# A nanobody against a cichlid calcium binding protein

The target is S100 calcium binding protein, beta (neural), from Cichlidae.

Target sequence: MMTDLETSMATIIAVFQKYSEREGDKHKLKKGELKDLLHDELPDLMASVNDQAALDSLMESLDTDGDAECNFQEFMAFIATVTVCCHEFFKDEHE

Starting nanobody, numbered sequentially along the chain: QVQLQESGGGLVQPGGSLRLSCAASGLISIFNIMSWYRQAPGKERELVATTLRILGLPQYADSVKGRFTISRDNAKNTVSLQMNSLKPEDTAVYYCNLRDFRYAIEYEYWGQGTQVTVSS

Here is the predicted structure of the unmutated complex.
């Protein structure tokens, strides 16, 4: 039986694969697949990114090598960054 | 190099209002927290108001709720603090703070501070 943390890690991988396997290179997210992933899996984040400049900034942060696709390493860096940022914000609330 | 430029401090009578502003220059990500802290003489620095960029969430110290409003201009990377119904106990040096997150690493920056004095 997997722990909550092990299950969470497996879920992150499964979510990435769900969108990356749609077209072309099945191990990378194309811009459209990434946009679908963000919209369907992170709706609260997307609600706060409701103008084109904010969306462009978000997409740029996910394409660190400039190939207009997002590999799993870039996706994990994004997940880590969002998680740390939110954790630090809500941590201040409990102090 | 990120720099924070504060403005808007001054002397005001009790019940008055002030608006502080802080502009961040330089390259920052959308994963950031901008905050106002204050430090009165003989006291510890305390968080006054904070806002998370990506969810648009503000939070306030209990002592300022309903009187202070934090707001952002994301196009200019500027945070403002509207301070209404000011009291003598709001007298302090107010500091702008930026915490910018890149690749899960936090980079923290502080402004120089601006004096707010509430006195008859």
């Amino acid at each position: 039986m997997m722990t909550d943390l092990e299950t969470s890690m497996a879920t992150i991988i499964a979510v990435f694969q769900k969108y990356s396997e749609r077209e072309g290179d099945k191990h990378k997210l194309k811009k459209g697949e990434l946009k679908d992933l963000l919209h369907d899996e992170l709706p609260d984040l997307m609600a706060s990114v409701n103008d084109q400049a904010a969306l462009d900034s978000l997409m740029e942060s996910l394409d660190t090598d400039g190939d207009a696709e997002c590999n799993f390493q870039e996706f994990m860096a994004f997940i880590a960054t969002v998680t740390v940022c939110c954790h630090e914000f809500f941590k201040d609330e409990h102090e | 190099q990120v720099q924070l430029q504060e403005s808007g401090g001054g002397l005001v009578q009790p019940g008055g209002s002030l608006r502080l502003s802080c502009a961040a220059s330089g390259l920052i990500s959308i994963f950031n927290i901008m905050s106002w802290y204050r430090q009165a003489p003989g006291k510890e620095r305390e968080l006054v108001a904070t806002t998370l960029r990506i969810l648009g969430l503000p939070q306030y110290a209990d002592s300022v709720k309903g009187r202070f409003t934090i707001s952002r201009d994301n196009a200019k990377n500027t945070v403002s603090l509207q301070m209404n119904s000011l009291k003598p106990e709001d007298t302090a040096v107010y500091y702008c703070n930026l915490r910018d997150f890149r690749y899960a690493i936090e980079y923290e920056y502080w402004g120089q501070g601006t004096q707010v004095t509430v006195s008859s």

All structures here are computed rather than measured, and each change in binding reflects how a structure prediction model rates the variant's interface.

## CDR1 and the target's F78–C85 face

The first variant carries F31G in CDR1, where the binder's phenylalanine packs against target F78, T81, V82 and C85. The swap is predicted to be strongly deleterious. No reliable pose emerges, probably because glycine leaves this largely nonpolar patch uncovered.

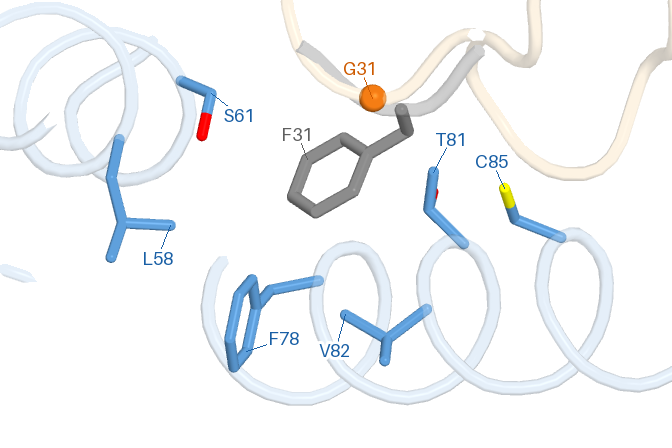
F31G laid onto the earlier pose near target F78, T81, V82 and C85, with the old side chain gray, the new one orange and target residues blue. Here and below, any dashes link polar atoms that lie close in one sampled model; only those that persist from model to model count as bonds in the text.

F31N offers the same patch a small polar amide. This too is computed to be highly unfavorable, with no dependable pose. Together, the two variants suggest that the site needs hydrophobic bulk.

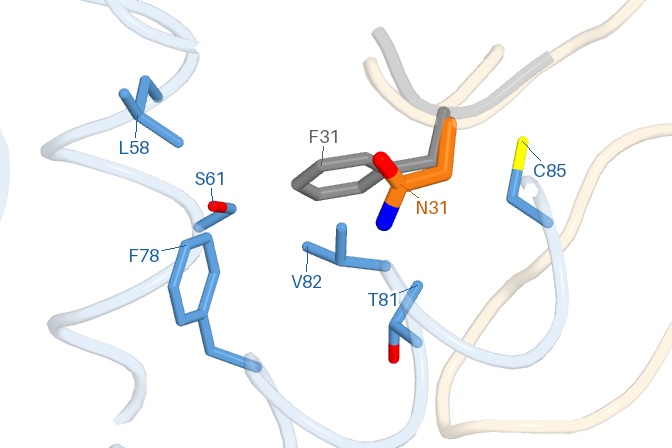
F31N laid onto the earlier pose near target F78, T81, V82 and C85.

## The loops around target F89 and V84

In CDR2, L57Y replaces a leucine resting on target F89 and F90. The swap is predicted to be neutral and is not kept. The tyrosine only grazes F89, while hydrogen bonding to target S48 shifts from binder I54 to R53 and L55. A larger ring apparently adds no useful packing.

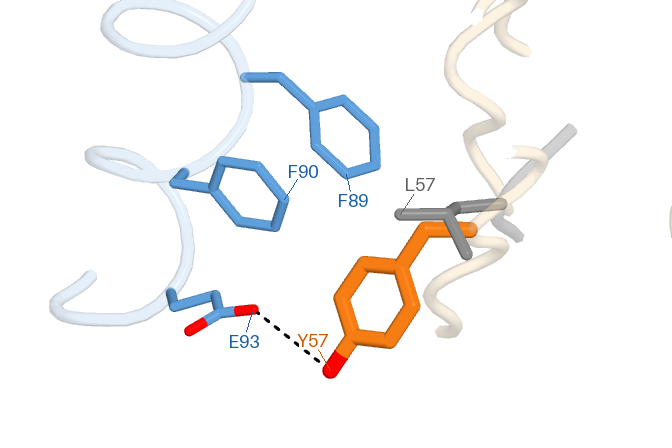
L57Y beside target F89, F90 and E93.

I33F enlarges a CDR1 residue that lies against target E88 and F89. It is predicted to be severely damaging. The complex has no trustworthy pose, so crowding by the rigid ring is only a plausible explanation.

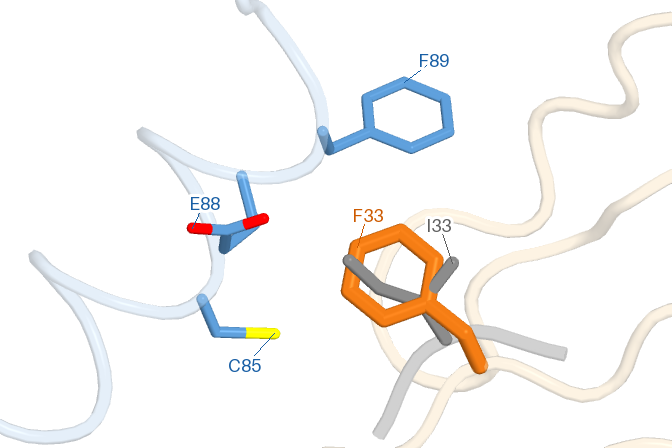
I33F beside target C85, E88 and F89.

In CDR3, F101S removes a ring that covers target V84, C85 and E88. The computed effect is strongly unfavorable, and the model cannot place the binder with confidence. Serine is presumably too small and polar to cover this stretch of helix.

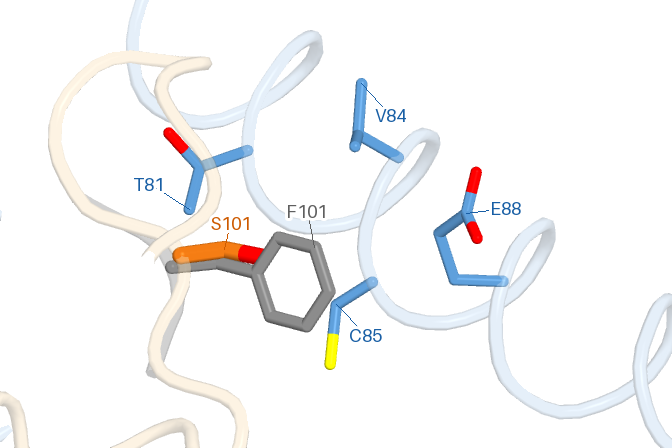
F101S laid onto the earlier pose near target V84, C85 and E88.

## CDR2 between the target's helices

L55F changes a binder leucine that packs only on target D44. The swap is predicted to be beneficial, and this variant becomes the best design so far. The phenylalanine keeps D44 and also reaches target L45 and C86, while binder R53 gains a hydrogen bond to the target's S48 backbone. The ring likely helps by spanning nonpolar surface on two helices.

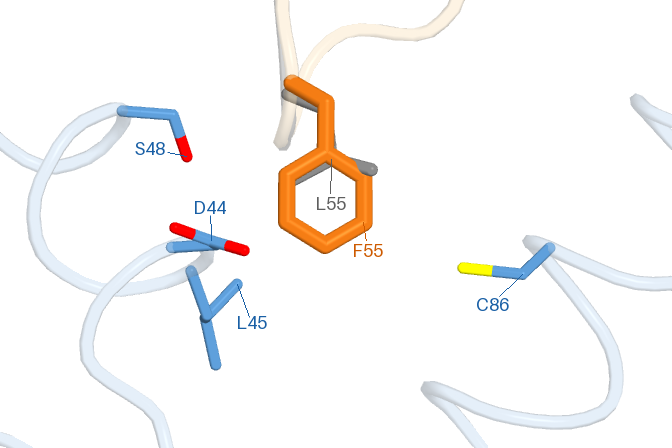
L55F beside target D44, L45, S48 and C86.

With F55 in place, L57G strips away the binder side chain lying on target F89 and F90. This is predicted to be very damaging, and no reliable pose remains. In this sequence, the loop may depend on the leucine's packing or be sensitive to glycine's flexibility.

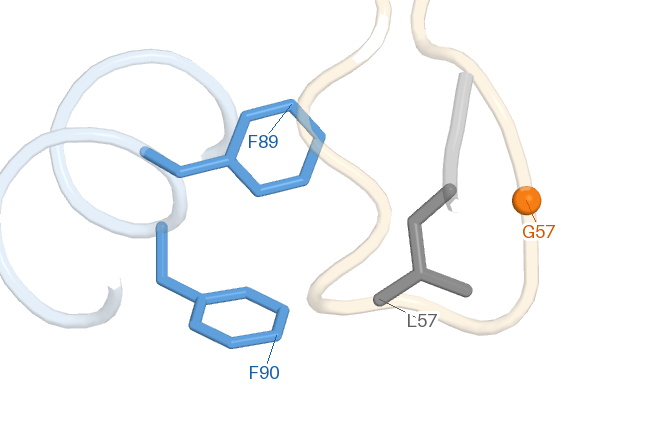
L57G laid onto the earlier pose near target F89 and F90.

Next door, P58I replaces a binder proline that only brushes target F89. The variant is computed to be favorable and is carried forward with F55. The isoleucine hardly meets F89 either, so direct contact does not explain the gain. Elsewhere, binder R53 forms a salt bridge with target D51 and binder A104 packs on target V84, while binder F31 and I54 lose some packing. Removing the proline may let the loop settle differently.

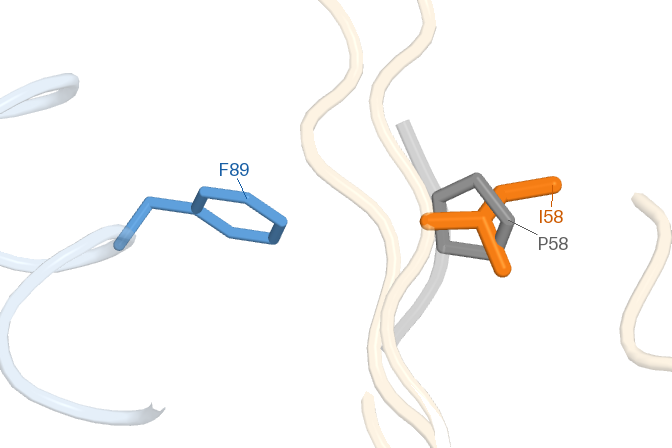
P58I beside target F89.

L52F enlarges a CDR2 leucine that sits against target C86 and F89. The swap is predicted to be deleterious. The ring now touches target C85, E88 and F89, but binder I33 and T50 lose F89, and binder L57 loses F90. Despite some new packing by binder I33 and I54, the extra bulk seems to unsettle the group around F89.

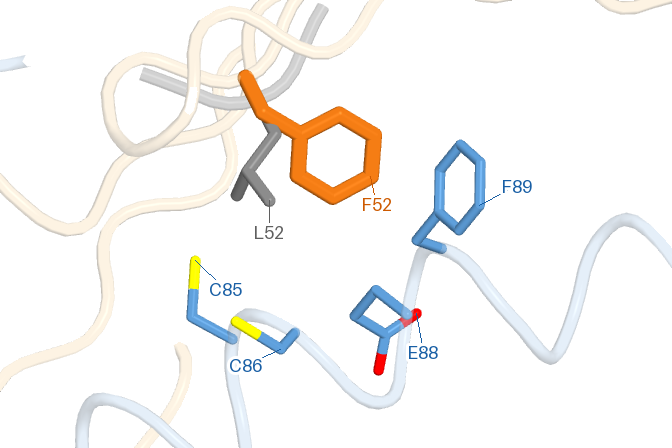
L52F beside target C85, C86, E88 and F89.

## CDR3 along the target's T81–E88 helix

Y103G removes a binder tyrosine that packs on target T64 and hydrogen bonds to target T81 through its backbone. The swap is predicted to be tolerated, without a gain, and is not adopted. Glycine makes only glancing contact with T81, which suggests that the tyrosine contributes little.

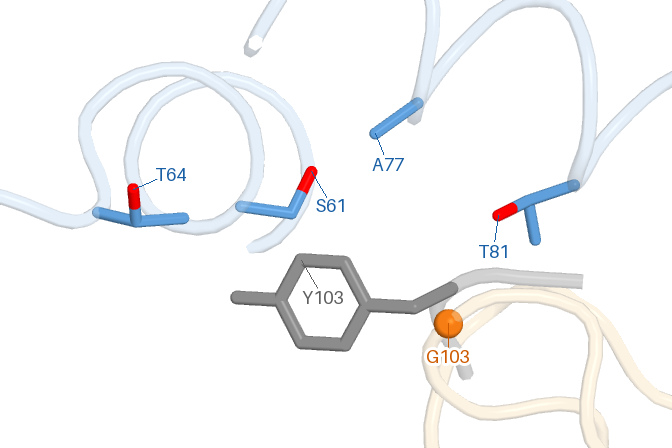
Y103G beside target T64, A77 and T81.

F101Y adds a hydroxyl to the binder ring covering target V84, C85 and E88. Its predicted effect is neutral, so F101 stays. Tyrosine covers the same residues, although binder R99 loses its salt bridge to E88. Set beside the serine variant, this points to the ring as the useful feature.

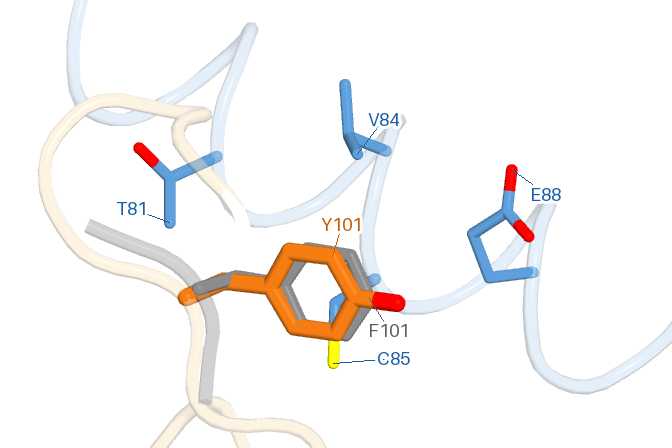
F101Y beside target V84, C85 and E88.

## CDR1 and CDR2 near target F89 and D51

L57G returns, now next to binder I58, again removing the leucine that touches target F89 and F90. This time it is predicted to be neutral, and it is not retained. Glycine scarcely reaches F89. Binder F31 and I54 gain packing, while the salt bridge to target D51 and binder A104's contact with target V84 disappear. The two L57G variants differ only at binder position 58, so the need for leucine appears to depend on its neighbor.

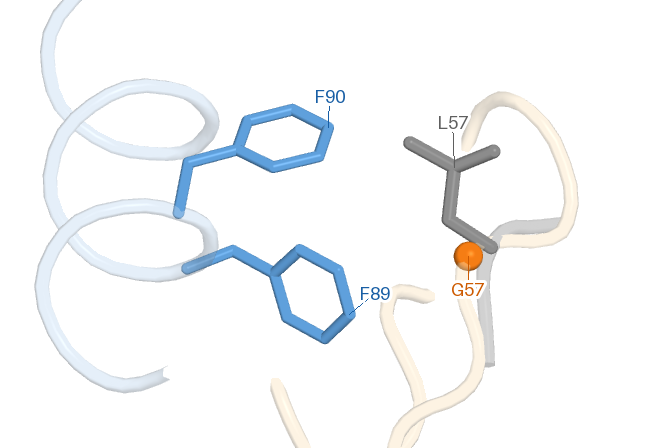
L57G beside target F89 and F90.

I33F is also retried with F55 and I58 present, replacing the isoleucine against target E88 and F89. It is computed to be unfavorable, though less drastically than before. The ring adds target C85, but binder T50 loses target F89 and binder Y103 loses its backbone hydrogen bond to target T81. As at position 52, a phenylalanine seems to displace its neighbors.

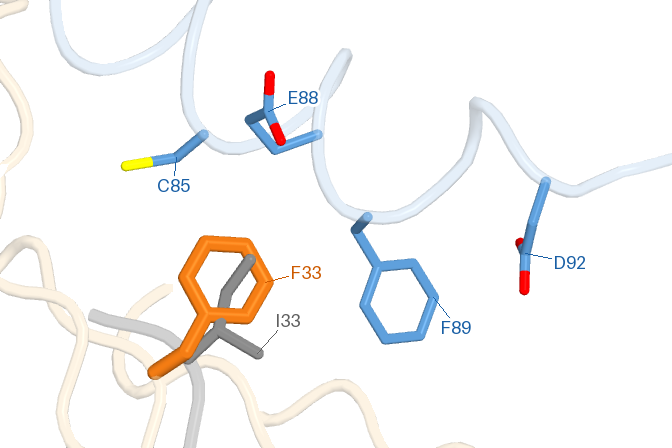
I33F beside target C85, E88, F89 and D92.

R53L replaces the CDR2 arginine that hydrogen bonds to the target's S48 backbone and pairs with target D51. The swap is predicted to be damaging. Leucine makes neither interaction and only skims S48, so this polar edge probably calls for a long, positively charged donor.

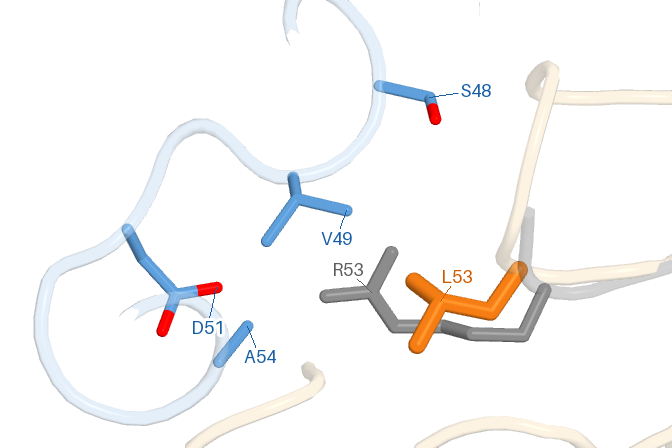
R53L beside target S48, V49 and D51.

## The rim of the interface

In CDR3, E106K reverses the charge of a binder glutamate lying close to the likewise negative target E88. The change is predicted to be advantageous and joins F55 and I58 in the best design so far. The lysine forms a salt bridge with E88, binder R99 gains packing on E88, and framework L47 meets target D92. Turning repulsion into attraction is the likely reason.

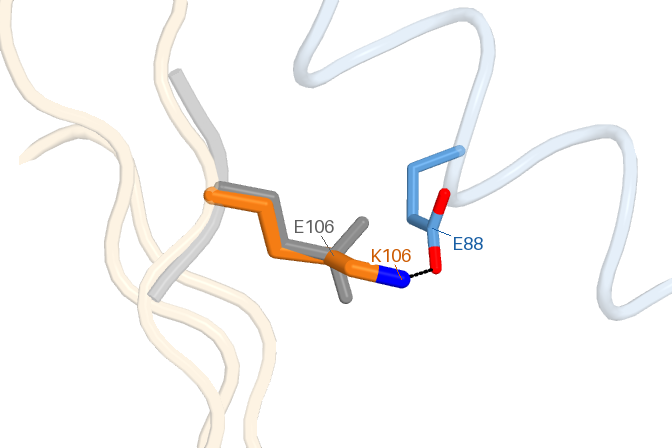
E106K beside target E88.

I30D puts a charge in CDR1 where isoleucine packs on target L58. It is computed to be unfavorable. Aspartate barely reaches target A54 and L58, and although binder F31 gains packing, binder R53 loses both polar links to the target. A carboxylate is probably a poor partner for this nonpolar spot.

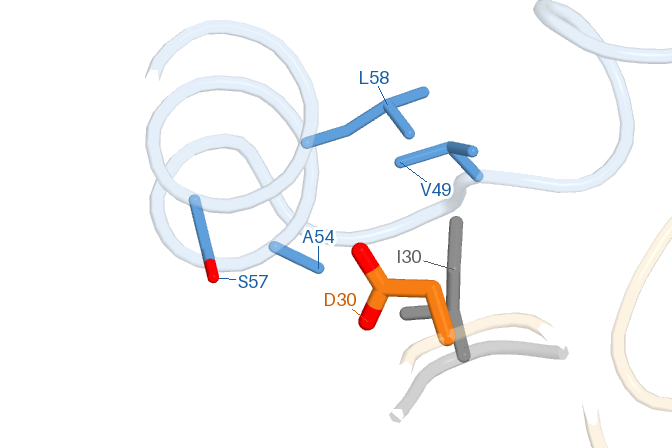
I30D beside target A54, S57 and L58.

T50Q lengthens a CDR2 residue that packs on target F89 and hydrogen bonds to target D92. The variant is predicted to be neutral, so threonine stays. Glutamine keeps both interactions and adds a hydrogen bond to the F89 backbone, whose value may be offset by the cost of ordering a longer side chain.

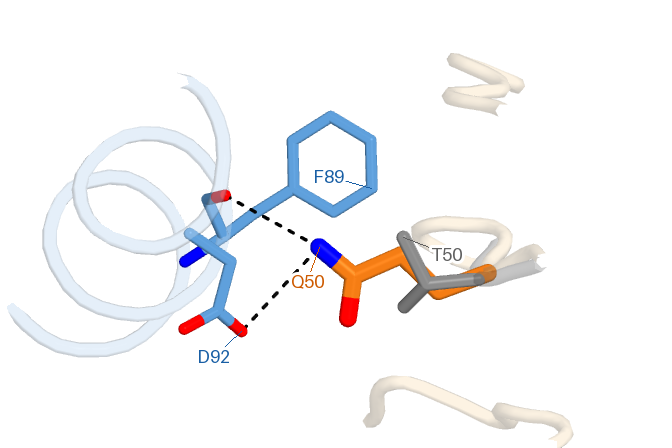
T50Q beside target F89 and D92.

## What the target wants from a binder

The best design overall combines L55F, P58I and E106K. It is predicted to be far more favorable than the starting nanobody, with a confidently modelled interface.

Final sequence: QVQLQESGGGLVQPGGSLRLSCAASGLISIFNIMSWYRQAPGKERELVATTLRIFGLIQYADSVKGRFTISRDNAKNTVSLQMNSLKPEDTAVYYCNLRDFRYAIKYEYWGQGTQVTVSS

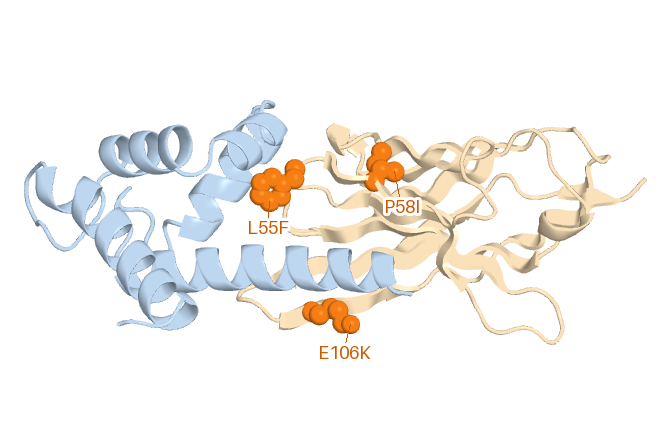
The whole final complex, with the target pale blue, the binder pale orange and the side chains changed by L55F, P58I and E106K as orange spheres.

The predictions favor a hydrophobic center with positive charges around it. Binder F31 covers target F78, T81 and V82, binder F55 spans target D44, L45 and C86, and either phenylalanine or tyrosine at binder position 101 covers target V84, C85 and E88. Around target F89, the binder's aliphatic I33 and L52 fare better than phenylalanine, and binder I30 suits target L58.

At the rim, the model favors binder R53 facing target S48 and D51, and binder K106 facing target E88, alongside binder R99's salt bridges to E88 and D92. Isoleucine is preferred to proline at binder position 58, probably through loop shape. Binder positions 50 and 103 accept the swaps tried, while position 57 accepts glycine only once I58 is present.

The predictions argue against small replacements for the binder's rings at 31 and 101, extra bulk at 33 and 52, losing the arginine at 53, and acidic side chains facing target L58 or E88.